A patch that mixes oily side chains with charged ones is an awkward thing to bind. A partner has to cover the hydrocarbon without stranding a charge, and replace the hydrogen bonds that polar groups give up when water leaves. That is the problem at this site on a DUF5678 domain-containing protein from the Asgard group, where a helix runs beside a strand.

The target sequence is: MSVLIKNVKKELYARFKAKAAMKGLKLSEAFEEAMIKWINEDSPQTEEDKERALNNATLRRIRAELIKEHENEWVVISSGKLIGIYTDRERAIKAIRENNLEGKCNIVTPVKPLRRKVSIRYRRKE

The binder is a nanobody, numbered sequentially along its chain, and it starts as: EVQLVESGGGVVQPGGSLRLSCVASRIDSGYNVMAWYRQTPGNQRDWLATIGVTGTTKYADSVKGRFTVSRDNAKNTVYLQMNSLRPEDTALYYCRDLNYFYWGQGTLVTVSS

Backbone model:
């Protein structure tokens, strides 16, 4: 889809283009990113949502590497960090208490190859 | 931004022992899950041991019972105690951060008569 936008301040547009280039983005990609951020600006994120996003990003980052030596073992991720790798779910859940993580949003999941759907673990309050 | 520096490598006779150290120079918060690997020329790096934040350990079968991983969080240091060394343990030894997969530069261990 193509659009024409008039009366954009020249210096602002130049700064926008420069930032897109710094990030390695095409101009269209930079506009899409900016529009997405603006549309979502009024949707406040809770601390819980931020913790969940950090944890999910960590899981995506580490999964393929950990599968090499730790497939089917259980990971605990908290505050965006891998806390430990455990032989079973019970030990992983026990580690939540041992690491004083009971009040935080945690991921407790086995390390397995991704399928069509990613396993989603909801927070547990205790 | 994180630097991992291994040390303690050297030349030792078969049956001997060495202790390797890995010092993390990370300034931000917390301790990471750490692992030891080794590499011989022309081969992939082989996983040896992993240590969790609170000290939980796991070992590859090839080194179980001979190698022990430990940590001293006050010194930001992870150790690999290697006992009953064999010529096939000759390799470049690396530590690795399993949160961001940083590598150290490696320390050479040579086991020979």
């Amino acid at each position: 889809m193509s659009v024409l936008i008039k009366n954009v301040k020249k210096e602002l547009y130049a700064r926008f283009k420069a930032k897109a280039a710094m990030k390695g983005l095409k101009l269209s990609e930079a506009f899409e990113e900016a529009m997405i951020k603006w549309i979502n600006e009024d949707s406040p994120q809770t601390e819980e949502d931020k913790e969940r996003a950090l944890n999910n990003a960590t899981l995506r980052r580490i999964r393929a590497e950990l599968i090499k030596e730790h497939e089917n073992e259980w990971v605990v991720i908290s505050s965006g960090k891998l806390i430990g790798i455990y032989t079973d779910r019970e030990r992983a859940i026990k580690a939540i208490r041992e690491n004083n993580l009971e009040g935080k949003c945690n991921i407790v999941t086995p390390v397995k190859p991704l399928r069509r759907k990613v396993s989603i673990r909801y927070r547990r309050k205790e | 931004e994180v630097q991992l520096v291994e040390s303690g490598g050297g030349v030792v006779q078969p049956g001997g022992s060495l202790r390797l150290s890995c010092v993390a120079s990370r300034i931000d918060s917390g301790y990471n899950v750490m692992a030891w690997y080794r590499q011989t020329p022309g081969n992939q790096r082989d996983w040896l041991a992993t240590i969790g934040v609170t000290g939980t350990t796991k070992y590859a079968d090839s080194v179980k019972g001979r190698f022990t991983v430990s940590r001293d969080n006050a010194k930001n240091t992870v150790y690999l105690q290697m006992n009953s060394l064999r010529p096939e343990d000759t390799a470049l030894y690396y530590c690795r951060d399993l949160n961001y997969f940083y590598w150290g530069q490696g320390t050479l261990v040579t086991v020979s008569s």

All structures and binding effects described here come from prediction, not measurement.

At the outset, the binder's CDR3 loop lies against the target helix around Arg61, Ile62, Glu65 and Leu66, while CDR1 and CDR2 meet the target strand at Lys81, Leu82 and Ile83. Each mutant is made from, and compared with, the working design, meaning the best one so far.

## V33I

In the V33I mutant, the predicted interaction with the target is weakened. Binder Val33, in CDR1, rests against target Leu82 and Ile83. Isoleucine adds just one carbon, yet the mutant cannot be placed reliably on the target. Space here may be tight, and valine stays.

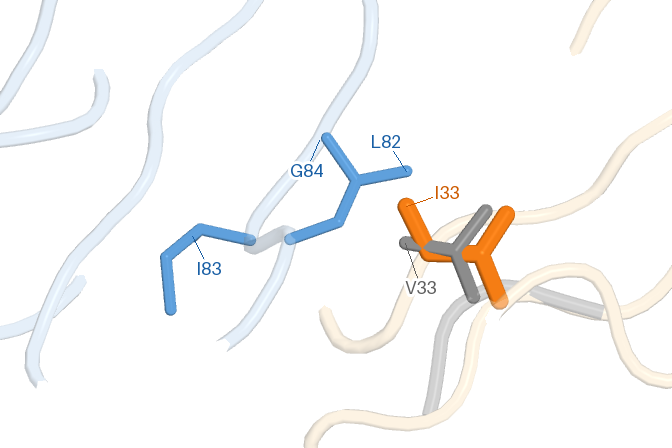
V33I near target Leu82, Ile83 and Gly84, with the old side chain in gray, the new one in orange and target residues in blue. In every panel, a dashed line is a polar contact in that particular model; a bond that most other predictions lack is treated as absent in the text.

## N99D and F101W

The N99D/F101W mutant is predicted to bind less well than the working design. Binder Asn99 links the helix and strand by hydrogen bonding to target Arg61 and Leu82, while Phe101 covers target Ile62, Glu65 and Leu66. No dependable binding geometry emerges, so the new charge and the larger ring both remain suspects.

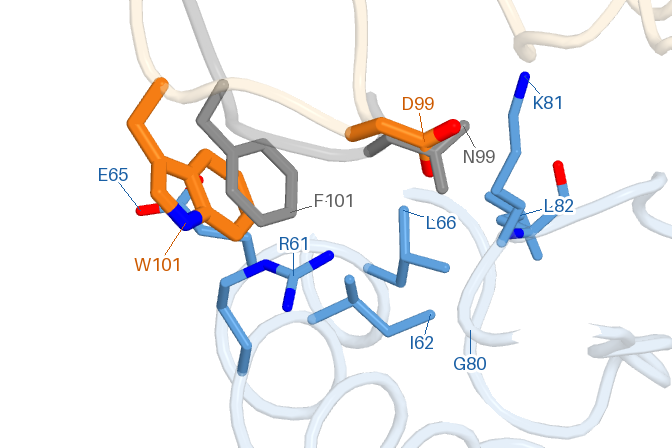
N99D and F101W laid onto the earlier design's pose, near target Arg61, Ile62, Glu65, Leu66 and Leu82.

## S29D and F101G

Modelling suggests that S29D with F101G hinders recognition of the target. Binder Ser29, in CDR1, makes a backbone hydrogen bond to target Lys81, a plausible partner for aspartate. Glycine, however, removes the ring that covers the helix. The mutant's placement is too uncertain to show either effect.

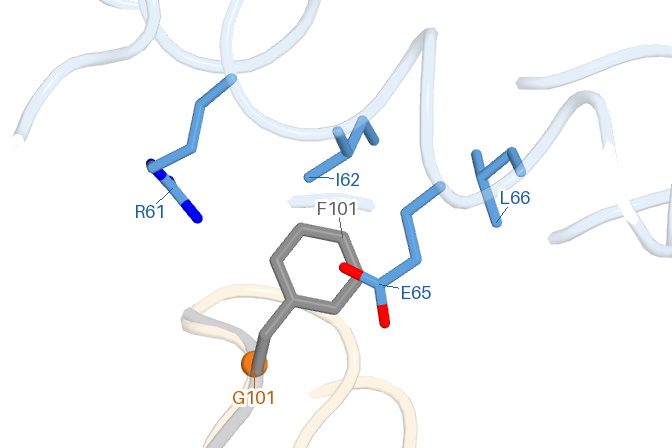
F101G beside target Arg61, Ile62, Glu65 and Leu66.

## T54G and F101G

Under T54G and F101G, predicted affinity goes down. Binder Thr54, in CDR2, only grazes the target's own Asn99, so losing Phe101 looks the costlier change. That is an inference, since the model again fails to settle on an arrangement.

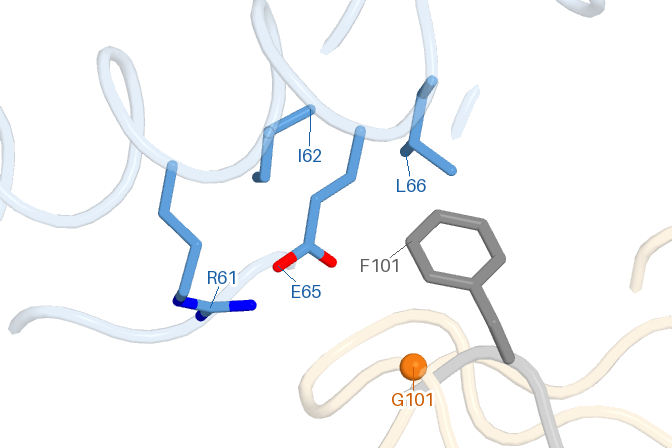
F101G with target Arg61, Ile62, Glu65 and Leu66.

## T50L

The T50L mutant's computed binding is far stronger than that of the working design. Binder Thr50, in CDR2, hydrogen bonds to target His70. Leucine gives up that bond and presses against target Ile85 instead. Binder Lys58 also gains contact with target Ile85 and Tyr86, and binder Arg96 nestles against its salt-bridge partner, target Glu65.

Burying hydrocarbon against Ile85 is apparently worth more than the hydrogen bond, whose partners could just as well bond to water. This mutant becomes the working design.

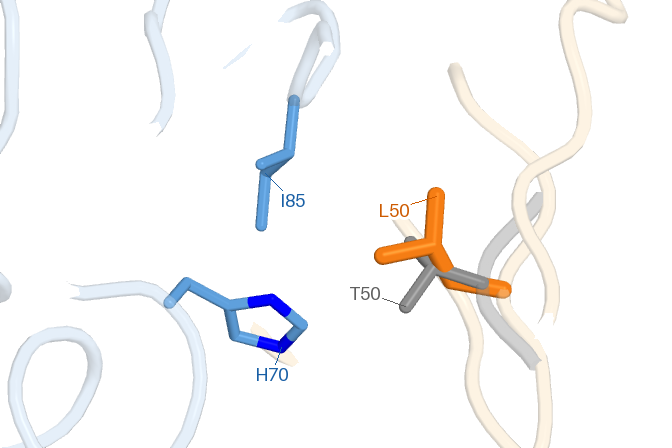
T50L near target His70 and Ile85, with the old binder laid onto the new pose.

## T56D and F101G

In the T56D/F101G mutant, the modelled interaction is weakened. At CDR2 position 56, aspartate keeps threonine's contact with target Tyr86 and adds a hydrogen bond to it. But Gly101 has no stable contact with the target, and binder Leu98 and Tyr100 let go of target Leu66 and Arg61. The new bond does not seem to pay for a loosened CDR3.

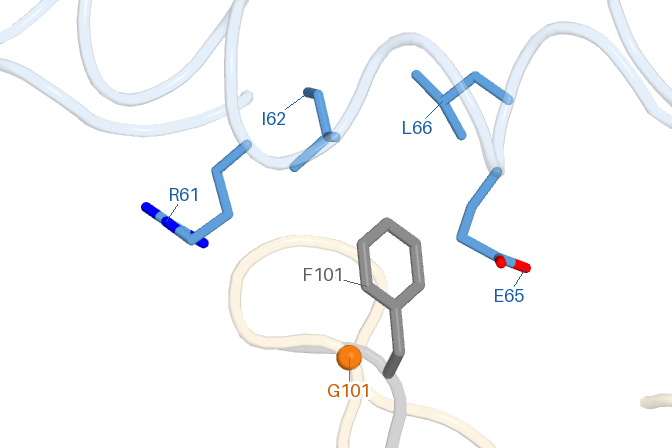
F101G against target Arg61, Ile62, Glu65 and Leu66.

## Y31E and F101T

The Y31E/F101T mutant falls far short of the working design in predicted binding. In CDR1, Glu31 trades the tyrosine's backbone hydrogen bond to target Lys81 for a salt bridge. Thr101 merely brushes target Arg61, and binder Leu98 and Tyr100 again lose their hold on the helix. Threonine is probably too short to cover Ile62 and Leu66, though the substitutions are not tested separately.

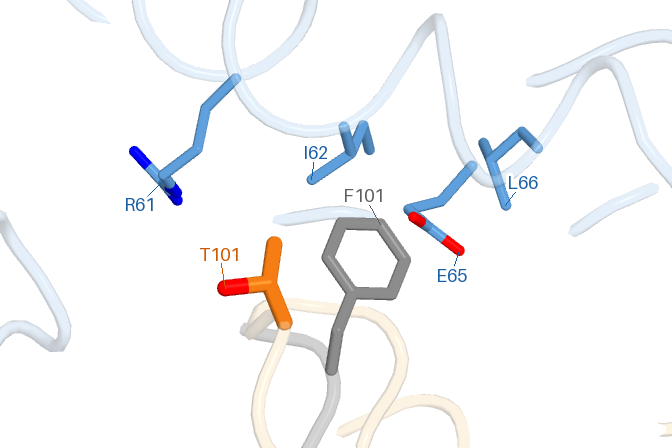
F101T near target Arg61, Ile62, Glu65 and Leu66.

## N99G and Y102R

The model suggests that N99G with Y102R severely hinders recognition. At CDR3 position 102, arginine keeps tyrosine's hydrogen bond to the backbone of target Gly24. Gly99, though, loses the asparagine's bonds to target Arg61 and Leu82, and binder Val33 slips off target Ile83. The broken link between helix and strand is the likelier cause.

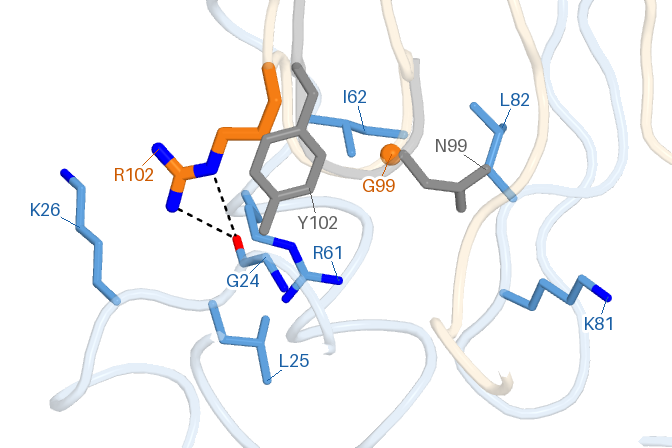
N99G and Y102R with target Gly24, Arg61, Ile62, Lys81 and Leu82.

## T54G

Under T54G alone, predicted affinity holds about steady. In the working design, binder Thr54 leans on target Asn99; glycine makes a backbone hydrogen bond to it instead, while binder Leu98 loses contact with target Leu66. The threonine side chain seems dispensable, but with no clear gain the working design is unchanged.

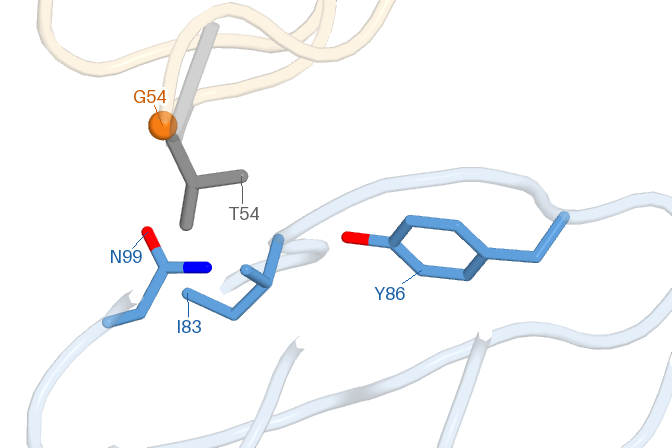
T54G near target Ile83, Tyr86 and Asn99.

## L98P

The L98P mutant's modelled binding is far weaker than that of the working design. Binder Leu98, in CDR3, sits against target Leu66, and with proline there the complex has no trustworthy geometry. Proline restricts the backbone and lacks an amide hydrogen, so it may distort the loop.

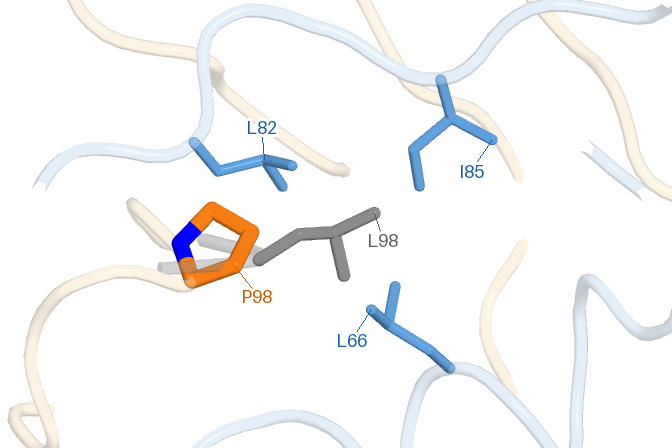
L98P with target Leu66, Leu82 and Ile85.

## L50Q

In the L50Q mutant, the predicted interaction is greatly weakened. Glutamine still reaches target Ile85, although binder Asn99 no longer lies snugly against target Leu82. Touching Ile85 is evidently not enough: a polar amide beside hydrocarbon probably pays to shed water and gets little back.

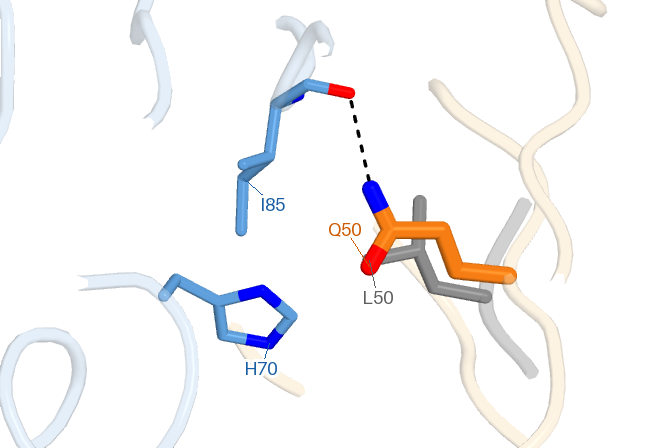
L50Q near target His70 and Ile85.

## Y31I and F101M

The Y31I/F101M mutant outperforms the working design in predicted binding. Binder Ile31 keeps the backbone hydrogen bond to target Lys81, and Met101 covers target Ile62, Glu65 and Leu66 just as phenylalanine does. Nearby, binder Asn99 shifts its packing from target Leu82 to Lys81, while binder Lys58 and Leu98 lose contacts with target Tyr86 and Leu66.

Flexible methionine may mould better to the helix, but the contacts do not explain the gain, and either substitution could be responsible. Both join the working design.

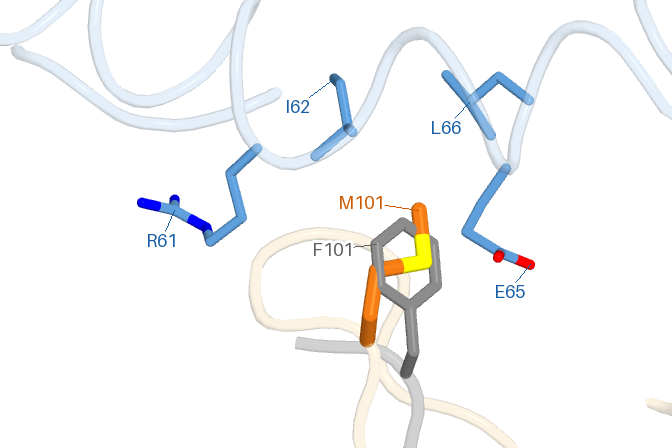
F101M beside target Arg61, Ile62, Glu65 and Leu66.

## L50N and N99F

Modelling suggests that L50N with N99F badly hinders recognition. One substitution puts an amide where leucine meets target Ile85; the other puts a bulky ring where asparagine hydrogen bonds to the backbone of target Leu82. Either could be damaging, and the model offers no reliable complex to tell them apart.

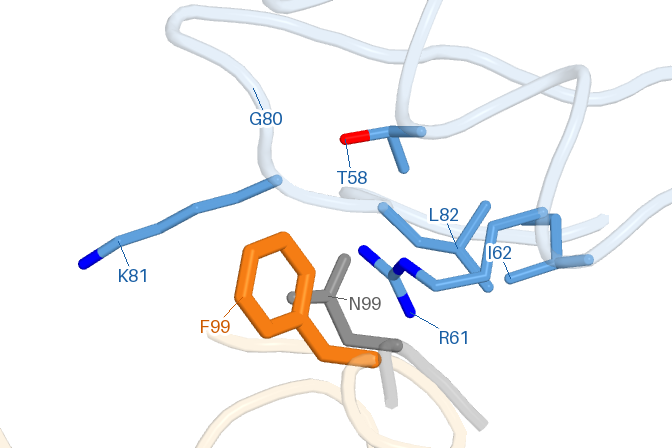
N99F among target Arg61, Ile62, Lys81 and Leu82.

## R96K and N99E

Under R96K and N99E, computed affinity goes down. Binder Lys96 preserves the CDR3 salt bridge to target Glu65, and Glu99 keeps the asparagine's contacts while adding a salt bridge to target Arg61. In the framework, Trp47 loses a backbone hydrogen bond to target Glu69, but Tyr37 gains a hydrogen bond to the same residue. These contacts look favorable overall and do not account for the decline.

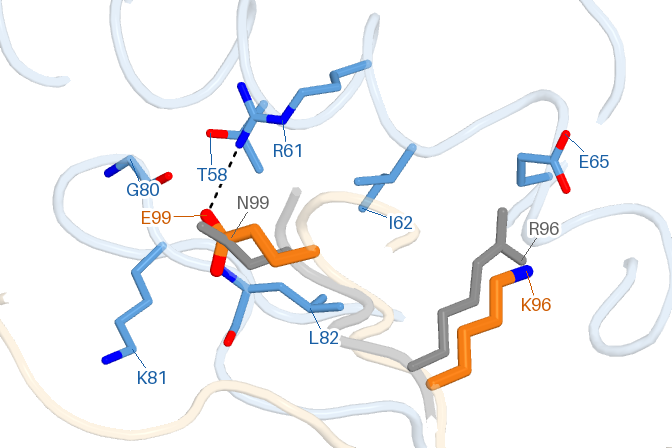
R96K and N99E with target Arg61, Glu65, Lys81 and Leu82.

## L50R

The L50R mutant's predicted binding is weaker than that of the working design. Arginine still touches target Ile85, and adds hydrogen bonds to its backbone and to target His70, plus a salt bridge to target Glu73. Meanwhile, binder Val33 loses target Ile83, and Trp47 loses its backbone bond to target Glu69. The new polar partners may explain why arginine costs less than glutamine, but they seem not to repay tucking a charge into this spot.

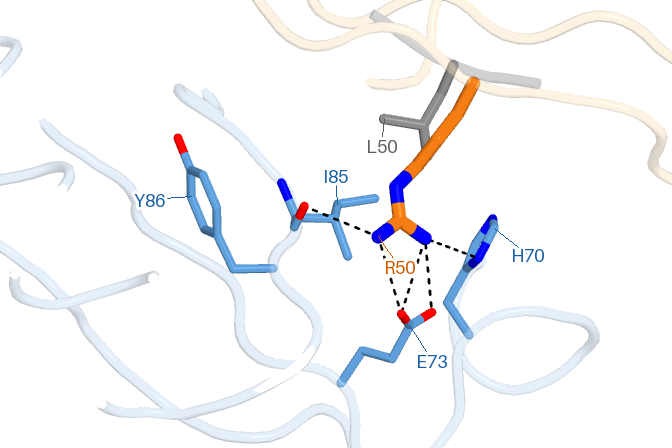
L50R with target His70, Glu73, Ile85 and Tyr86.

## L98F

In the L98F mutant, the modelled interaction is sharply weakened. Binder Leu98 now only skims the target, whereas phenylalanine presses on target Leu66, Leu82 and Ile85. That looks like a well-filled hollow, yet binder Trp47 loses its backbone bond to target Glu69. The ring might wedge the partners apart, though the contacts alone do not explain so large a drop.

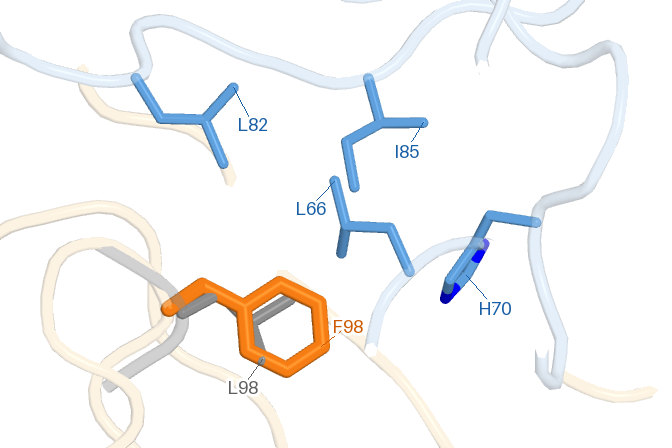
L98F among target Leu66, His70, Leu82 and Ile85.

## V33L

The V33L mutant underperforms the working design in predicted binding. Leucine keeps valine's contact with target Leu82, but trades Ile83 for Gly84 and Ile85. Both larger side chains tried here fare worse, suggesting that compact valine already fits the space against the strand.

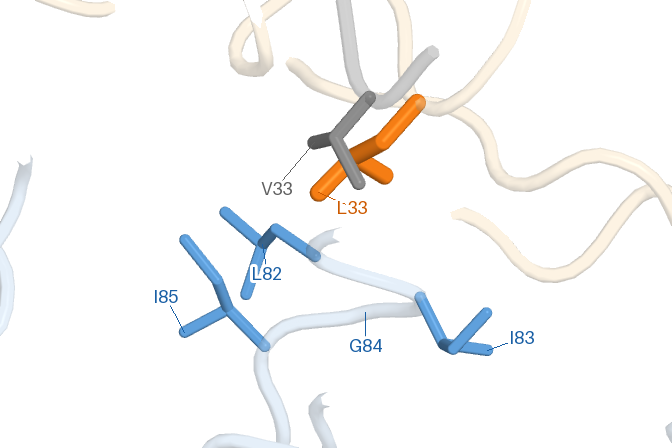
V33L along target Leu82, Ile83, Gly84 and Ile85.

## V53I and T54G

The model suggests that V53I with T54G enhances recognition. In CDR2, Ile53 keeps valine's backbone-to-backbone hydrogen bond and side-chain contact with target Ile83, while Gly54 only grazes the target. Binder Ser29 gains a hydrogen bond to target Lys81. Trp47 loses its bond to target Glu69, but binder Asp46 also escapes that residue's like charge.

T54G alone made little difference in an earlier design, which hints that isoleucine's extra hydrocarbon helps. V53I is never tested alone, however, and the glycine may help it fit. Both are carried forward.

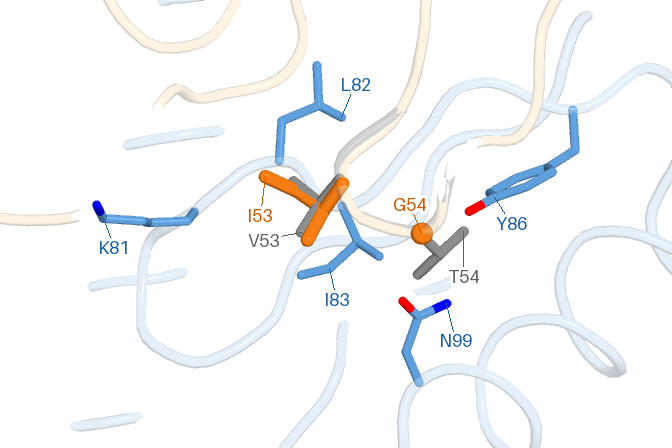
V53I and T54G near target Lys81, Ile83, Tyr86 and Asn99.

## What the predictions favor

The best design overall carries Y31I, T50L, V53I, T54G and F101M. Its interface is modelled with confidence, and its predicted binding is far better than the starting nanobody's.

Its sequence is: EVQLVESGGGVVQPGGSLRLSCVASRIDSGINVMAWYRQTPGNQRDWLALIGIGGTTKYADSVKGRFTVSRDNAKNTVYLQMNSLRPEDTALYYCRDLNYMYWGQGTLVTVSS

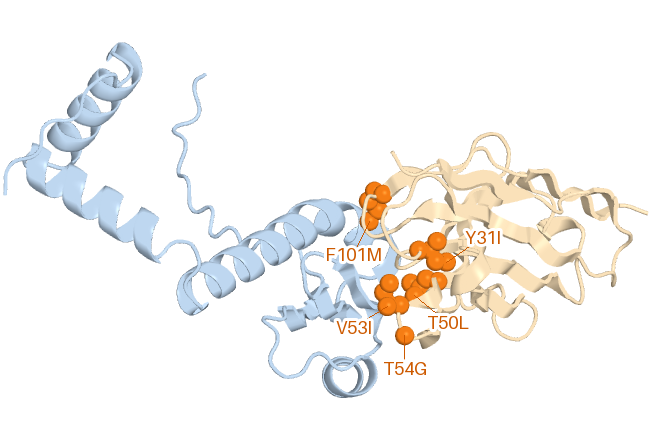
The whole final complex, with the target in pale blue, the binder in pale orange and side chains that differ from the start as orange spheres.

Along the target strand, the predictions favor well-sized aliphatic side chains: leucine at binder position 50 against Ile85, valine at 33 against Leu82 and Ile83, and probably isoleucine at 53, whose backbone pairs with Ile83. On the helix, they favor a sizeable nonpolar residue at binder position 101, methionine or phenylalanine, to cover target Ile62 and Leu66.

Polar contacts frame this core. Binder Asn99 ties target Arg61 to Leu82, binder Arg96 and Lys58 pair with target Glu65 and Glu73, and CDR1 hydrogen bonds to target Lys81.

The predictions argue against polar residues at binder position 50, extra bulk at 33, and proline or phenylalanine at 98. Every mutant that replaces binder Asn99 or puts a small residue at 101 also fares worse, though always alongside another substitution. At this site, an added salt bridge or hydrogen bond seems a poor trade for well-fitted hydrophobic packing.